Mutating a nanobody against a DoxX family membrane protein

The binder covers a helical, largely hydrophobic surface of a DoxX family membrane protein from Nocardia terpenica, with a few polar and charged side chains toward one end. All structures and binding outcomes here are predictions from a modeled interface, not measurements.

Target sequence: MAQRLFGLTLRLFGLGLAGTGAAHFLAPEPFDRLTAVAFPDETRRWTLSNGATELILGLAVASRRTRLVGLAGFLAYAAFLTQRLISTQNSQN

Starting nanobody: QVQLQESGGGLVQAGGSLRLSCAASGSTFGIIYMGWYRQAPGKLRELVAAILIAGITYYADSVKGRFTISRDNAKNTVYLQMNSLKAEDTAVYYCNAYDLGNFIVDEYWGQGTQVTVSS

The predicted pose of the binder on its target:
Amino acid sequence: MAQRLFGLTLRLFGLGLAGTGAAHFLAPEPFDRLTAVAFPDETRRWTLSNGATELILGLAVASRRTRLVGLAGFLAYAAFLTQRLISTQNSQN
Amino acid sequence: QVQLQESGGGLVQAGGSLRLSCAASGSTFGIIYMGWYRQAPGKLRELVAAILIAGITYYADSVKGRFTISRDNAKNTVYLQMNSLKAEDTAVYYCNAYDLGNFIVDEYWGQGTQVTVSS
Repeated sequence: MAQRLFGLTLRLFGLGLAGTGAAHFLAPEPFDRLTAVAFPDETRRWTLSNGATELILGLAVASRRTRLVGLAGFLAYAAFLTQRLISTQNSQN
Repeated sequence: QVQLQESGGGLVQAGGSLRLSCAASGSTFGIIYMGWYRQAPGKLRELVAAILIAGITYYADSVKGRFTISRDNAKNTVYLQMNSLKAEDTAVYYCNAYDLGNFIVDEYWGQGTQVTVSS
């Protein structure tokens, strides 16, 4: 029960992340506003690059064969975004 | 480096069909998105249809049920089958692609192909 529920939860999270990634390409303007907070220069390119990253990582997490690599990649991606946000806010101060 | 070459545009009567093609050359790893946009005179360019990796497709509401996007991975070519054409579909149609570069996505555009639908 718990192992099946945990695996299903990760698959749904992976599919949600992939869907969010795809949405960056289909409707980039709302994402540009969020992206600009951490990436004020070349914002559109970063919106699309972050979308591609989320699409690929989401698909990786959704599959059992690639899940561990996908989760590790997601944590690295989250750390990268956090460092960019901190760096950008510091340069504005 | 990716280059996009469009073909298949032209003049067609309302109710008719056209098939647009966009061939990508130079790609090695990763066109993750190919899309068709259109721009009519005096209007903003709009997304018509797109195909992403894993077979994800998108259609604008104005073309759903009439247009079909597909991709031939062996030829690195995307197709837009346009059926039941209307005068409102008259526009320049542009193919674009997003390719995985070394570290960020690179954007490529075709030169455009004219589609004219007469009444």

Numbering runs sequentially along each chain, without an antibody scheme. Each trial puts a mutation into the parent sequence, the best binder so far, and is compared with that parent.

Is the I56L variant likely to gain or lose affinity for the target? It is predicted to lose a great deal. The binder's Ile56, in CDR2, only grazes the target's Leu55, yet with leucine the model finds no reliable binding pose. So slight a contact does not explain the loss.

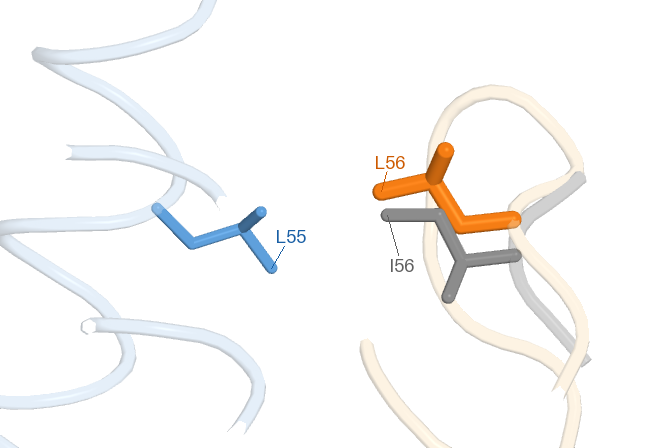
I56L beside the target's Leu55, with the old side chain gray, the new one orange and target residues blue. Each close-up shows one of several predicted models, with close polar atoms joined by dashes; a bond that most other predictions lack is treated as absent in the text.

If Y33I goes into the binder, is the complex more or less stable? Much less stable, by prediction. Tyr33 in CDR1 rests against the target's Phe25, and the isoleucine variant has no convincing placement. A flat aromatic ring may suit that phenylalanine better than a short, branched chain.

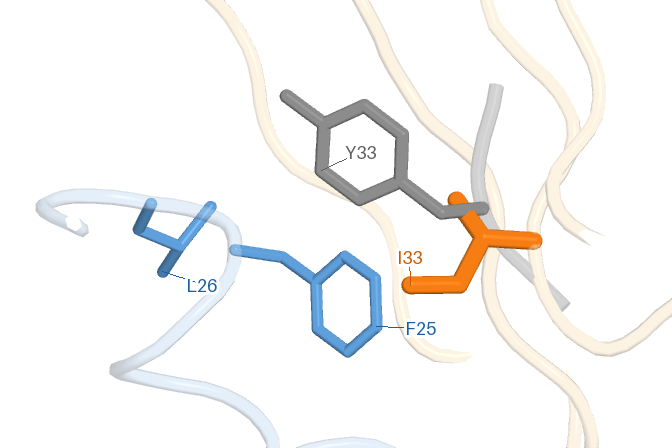
Y33I with the target's Phe25 and Leu26.

Is a colleague right to think that I53L binds more poorly than the parent sequence? Yes, predicted binding is weaker. Ile53 in CDR2 lies against the target's Leu55 and Leu59, while leucine keeps only Leu55. Moving the branch point apparently spoils the fit to Leu59.

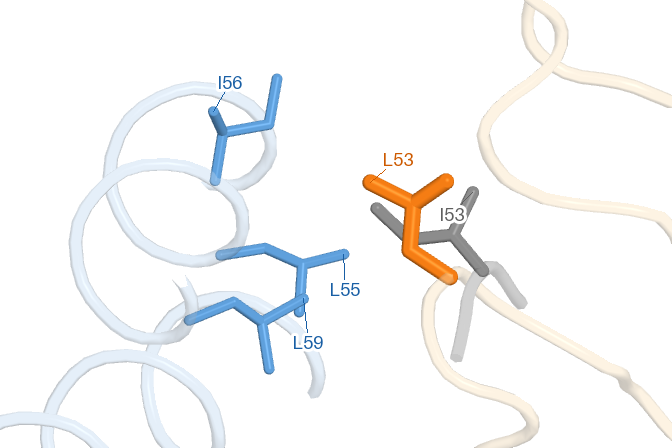
I53L with the target's Leu55, Ile56 and Leu59.

Is L52T beneficial, detrimental or neutral? It is predicted to be strongly detrimental. The binder's Leu52, in CDR2, nestles against the target's Ala22 and Phe25, and threonine leaves the pose uncertain. Being shorter and branched next to the backbone, it may be unable to fill the same space.

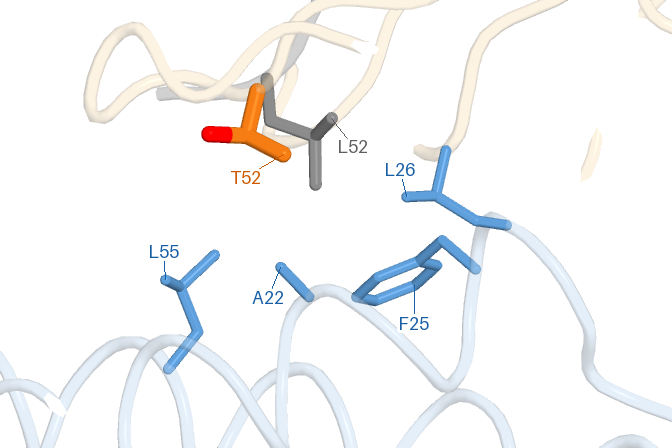
L52T with the target's Ala22, Phe25, Leu26 and Leu55.

Should Y58I raise or lower affinity? Probably neither: predicted affinity holds, and the parent stays. Tyr58 in CDR2 meets the target's Leu26, and isoleucine meets both Leu26 and Phe25. The binder's Ile32, Leu52 and Leu100 also pick up the target's Ile56, Leu55 and Ala52, respectively, without net benefit. The ring at 58 seems dispensable.

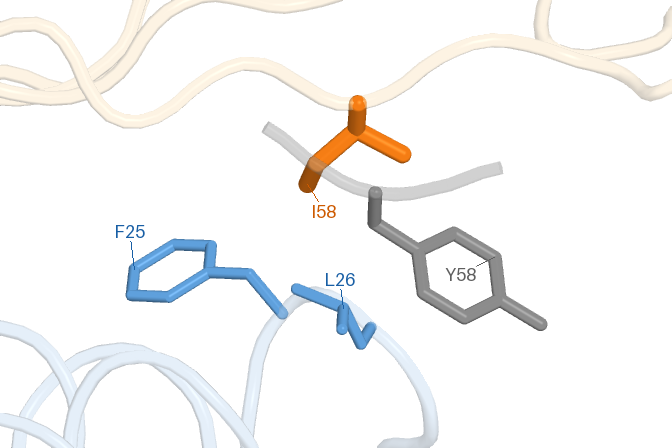
Y58I with the target's Phe25 and Leu26.

Would Y98M make the complex more or less stable? Far less stable, according to the model. Tyr98 in CDR3 contacts the target's Phe25 and Leu48, whereas the methionine variant cannot be placed with confidence. A flexible chain may be a poor substitute for a rigid, hydroxyl-bearing ring.

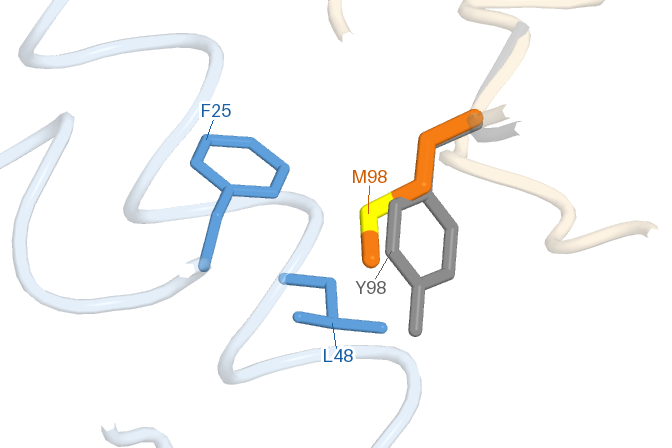
Y98M with the target's Phe25 and Leu48.

Is it true that I32N binds more poorly than the parent? Yes, the predicted loss is large. Ile32 in CDR1 sits against the target's Phe25 and Ala52, and asparagine yields no dependable pose. Neither target side chain can hydrogen-bond to an amide, which probably makes it costly to bury.

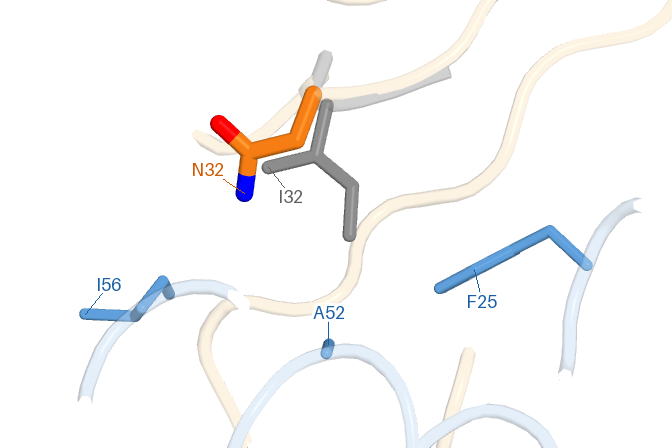
I32N laid onto the earlier design's pose, with the target's Phe25, Ala52 and Ile56.

Which describes A54T: beneficial, detrimental or neutral? Detrimental in the prediction, by a wide margin. Ala54 in CDR2 touches the target's Leu59, and with threonine no trustworthy pose emerges. The added bulk or the hydroxyl may be unwelcome beside that leucine.

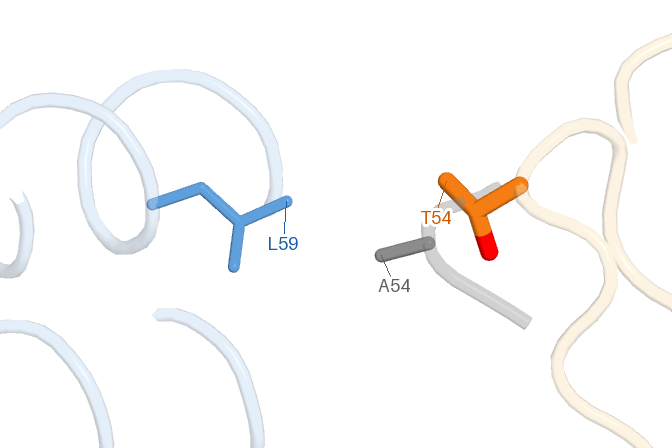
A54T with the target's Leu59.

Is F103G likely to gain or lose affinity? It is predicted to gain, and it enters the parent sequence. Phe103 in CDR3 has no consistent contact with the target, and glycine merely brushes the target's Ser49. The contacts do not account for the gain, though glycine might let the loop bend more comfortably.

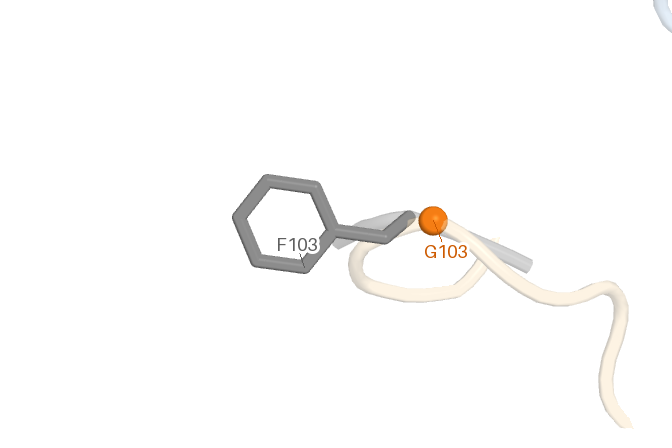
F103G, with no target residue close enough to be drawn.

With Y33L in the binder, is the complex more or less stable? The model makes it much less stable. Tyr33 lies against the target's Phe25, and leucine, like isoleucine, gives no credible pose. Hydrophobicity alone appears insufficient at this position.

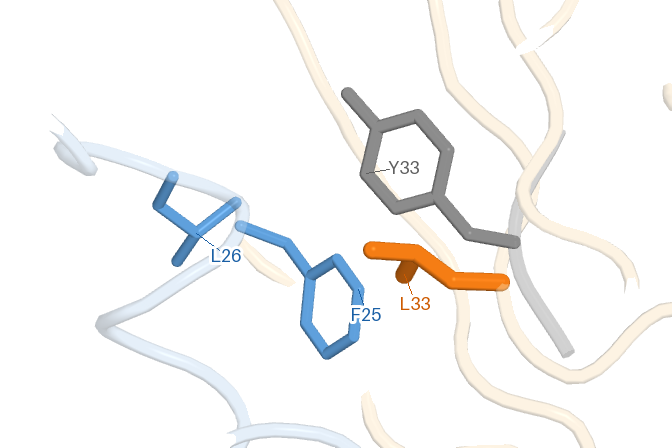
Y33L with the target's Phe25 and Leu26.

Would a colleague be right that I32V weakens binding? No, it is predicted to bind more strongly, and it joins F103G in the parent. Where Ile32 presses on the target's Phe25 and Ala52, valine only skims these and the target's Ile56. The binder's Leu52 gains the target's Leu55, and its Leu100 gains the target's Ser49 and Ala52, although framework Leu47 loses the target's Leu26. A smaller nonpolar side chain may let the neighboring loops settle closer.

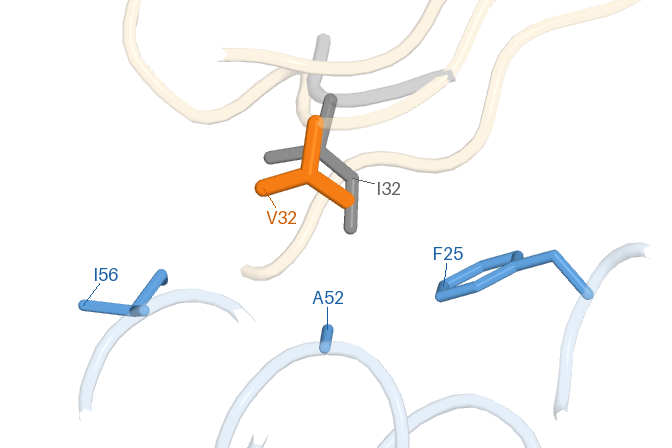
I32V with the target's Phe25, Ala52 and Ile56.

Does I104W count as beneficial, detrimental or neutral? As severely detrimental, by prediction. Ile104 in CDR3 fits against the target's Arg45 and Trp46, but tryptophan keeps only Arg45. The binder also loses Leu100's contact with the target's Ser49 and Val105's backbone hydrogen bond to Arg45, suggesting that the bulky ring displaces the loop.

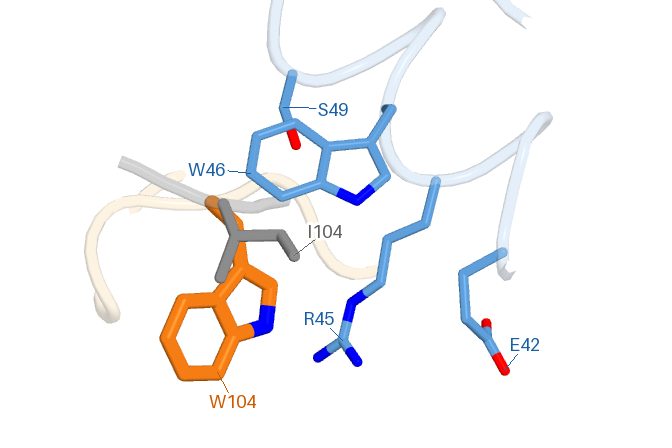
I104W with the target's Glu42, Arg45, Trp46 and Ser49.

Is affinity likely to rise or fall with L52V? It is expected to fall sharply. In this parent the binder's Leu52 touches the target's Ala22 and Leu55, and valine reaches only Leu55. The binder's Val32 gains the target's Phe25, while its Leu100 loses the target's Ser49. Valine resembles threonine without the hydroxyl, so their shared short, branched shape is the likelier problem.

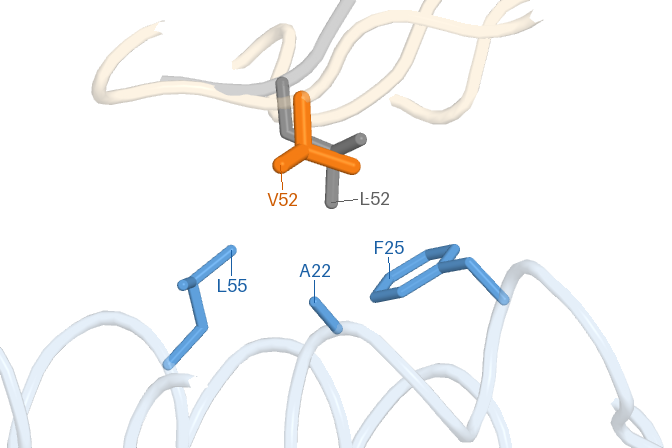
L52V with the target's Ala22, Phe25 and Leu55.

If Y98F is introduced, is the complex more or less stable? Much less stable, in the model. Tyr98 rests on the target's Phe25 and Leu48, and phenylalanine leaves the placement unresolved despite keeping the ring. The hydroxyl, which methionine also lacks, seems to matter, though the contacts show no partner for it.

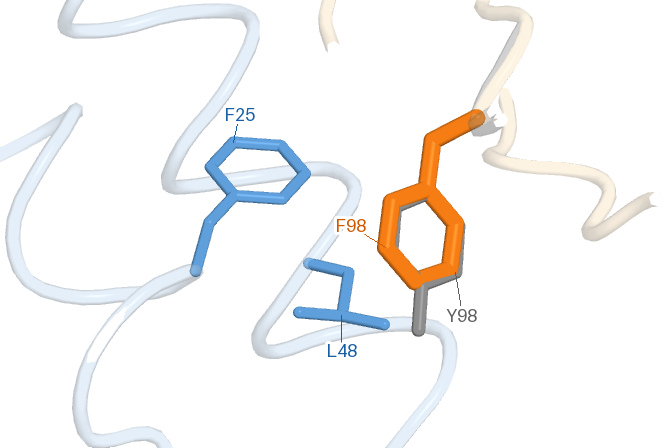
Y98F with the target's Phe25 and Leu48.

Does L100F bind more poorly than the parent, as a colleague might suppose? No, predicted binding is stronger, and the mutation is carried forward. Leu100 in CDR3 covers the target's Ser49 and Ala52, and phenylalanine extends to the target's Thr53 and Ile56 as well. The binder's Val32 also settles onto the target's Phe25. The broad ring probably covers helix surface that leucine leaves open.

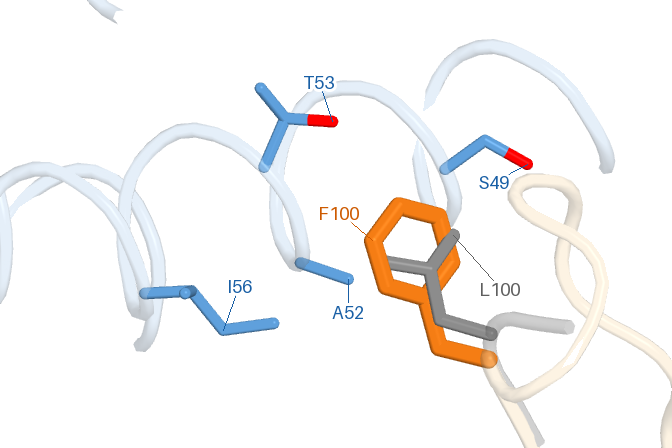
L100F with the target's Ser49, Ala52, Thr53 and Ile56.

Is V32M best called beneficial, detrimental or neutral? Detrimental, the prediction says. The binder's Val32 contacts the target's Phe25, and methionine adds the target's Ala52 yet fares worse. As with isoleucine, a side chain larger than valine may crowd this spot.

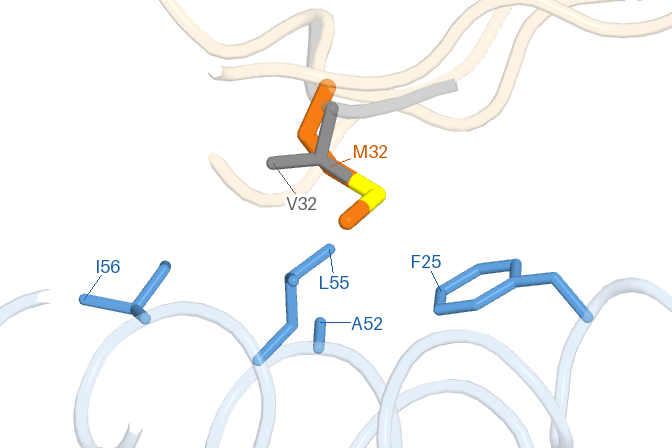
V32M with the target's Phe25, Ala52, Leu55 and Ile56.

Is L52E likely to gain or lose affinity? It is predicted to lose some. Of the binder's Leu52 contacts, glutamate keeps the target's Leu55 and gives up Ala22. The binder's Tyr33 and Tyr58 gain the target's Leu26 and Ala22, respectively, while its Ile53 loses the target's Leu59. Charge probably suits this nonpolar patch poorly, but the loss is milder than with threonine or valine, perhaps because glutamate is longer and unbranched near the backbone.

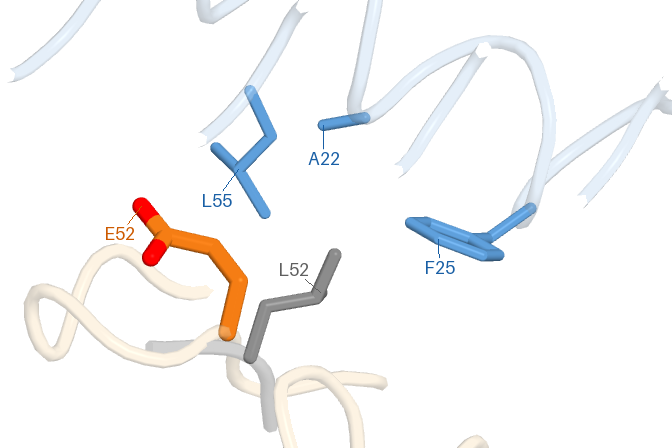
L52E with the target's Ala22, Phe25 and Leu55.

The best design overall carries I32V/L100F/F103G. It is predicted to bind far better than the starting nanobody, with a confidently modeled interface.

Final nanobody: QVQLQESGGGLVQAGGSLRLSCAASGSTFGIVYMGWYRQAPGKLRELVAAILIAGITYYADSVKGRFTISRDNAKNTVYLQMNSLKAEDTAVYYCNAYDFGNGIVDEYWGQGTQVTVSS

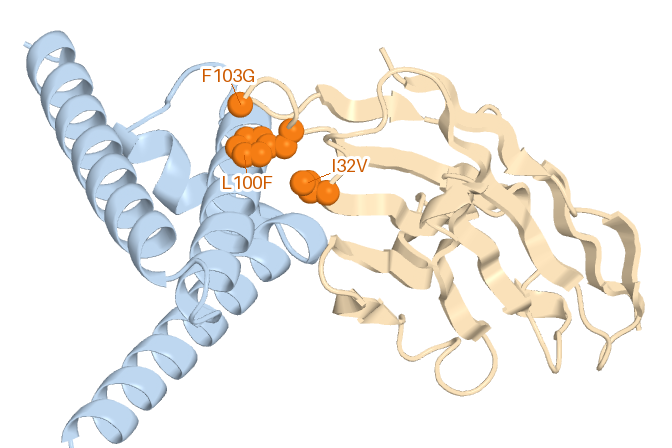
The whole final complex, with the target pale blue, the binder pale orange and side chains that differ from the start as orange spheres.

What does this target want from a binder? The predictions favor closely fitted, mostly nonpolar side chains. Around the target's Phe25, they favor tyrosines at binder positions 33 and 98 and a small valine at 32. Across the target's Ala22, Leu55 and Leu59, they favor the binder's Leu52, Ile53 and Ala54, with its Ile56 kept nearby. Binder position 58 accepts tyrosine or isoleucine against the target's Leu26.

In CDR3, they favor phenylalanine at 100 along the target's helix from Ser49 to Ile56, glycine at 103, and isoleucine at 104 against the target's Arg45 and Trp46. The polar contacts remain untested by direct mutation: the binder's Val105 backbone hydrogen-bonds to the target's Arg45 and Ser49, and its Asp106 forms a salt bridge with Arg45.

The predictions argue against polar or longer side chains at binder position 32, short branched or charged ones at 52, threonine at 54 and tryptophan at 104. They also warn against assuming that a conservative swap is safe, since isoleucine to leucine at 53 or 56 and tyrosine to phenylalanine at 98 all weaken modeled binding.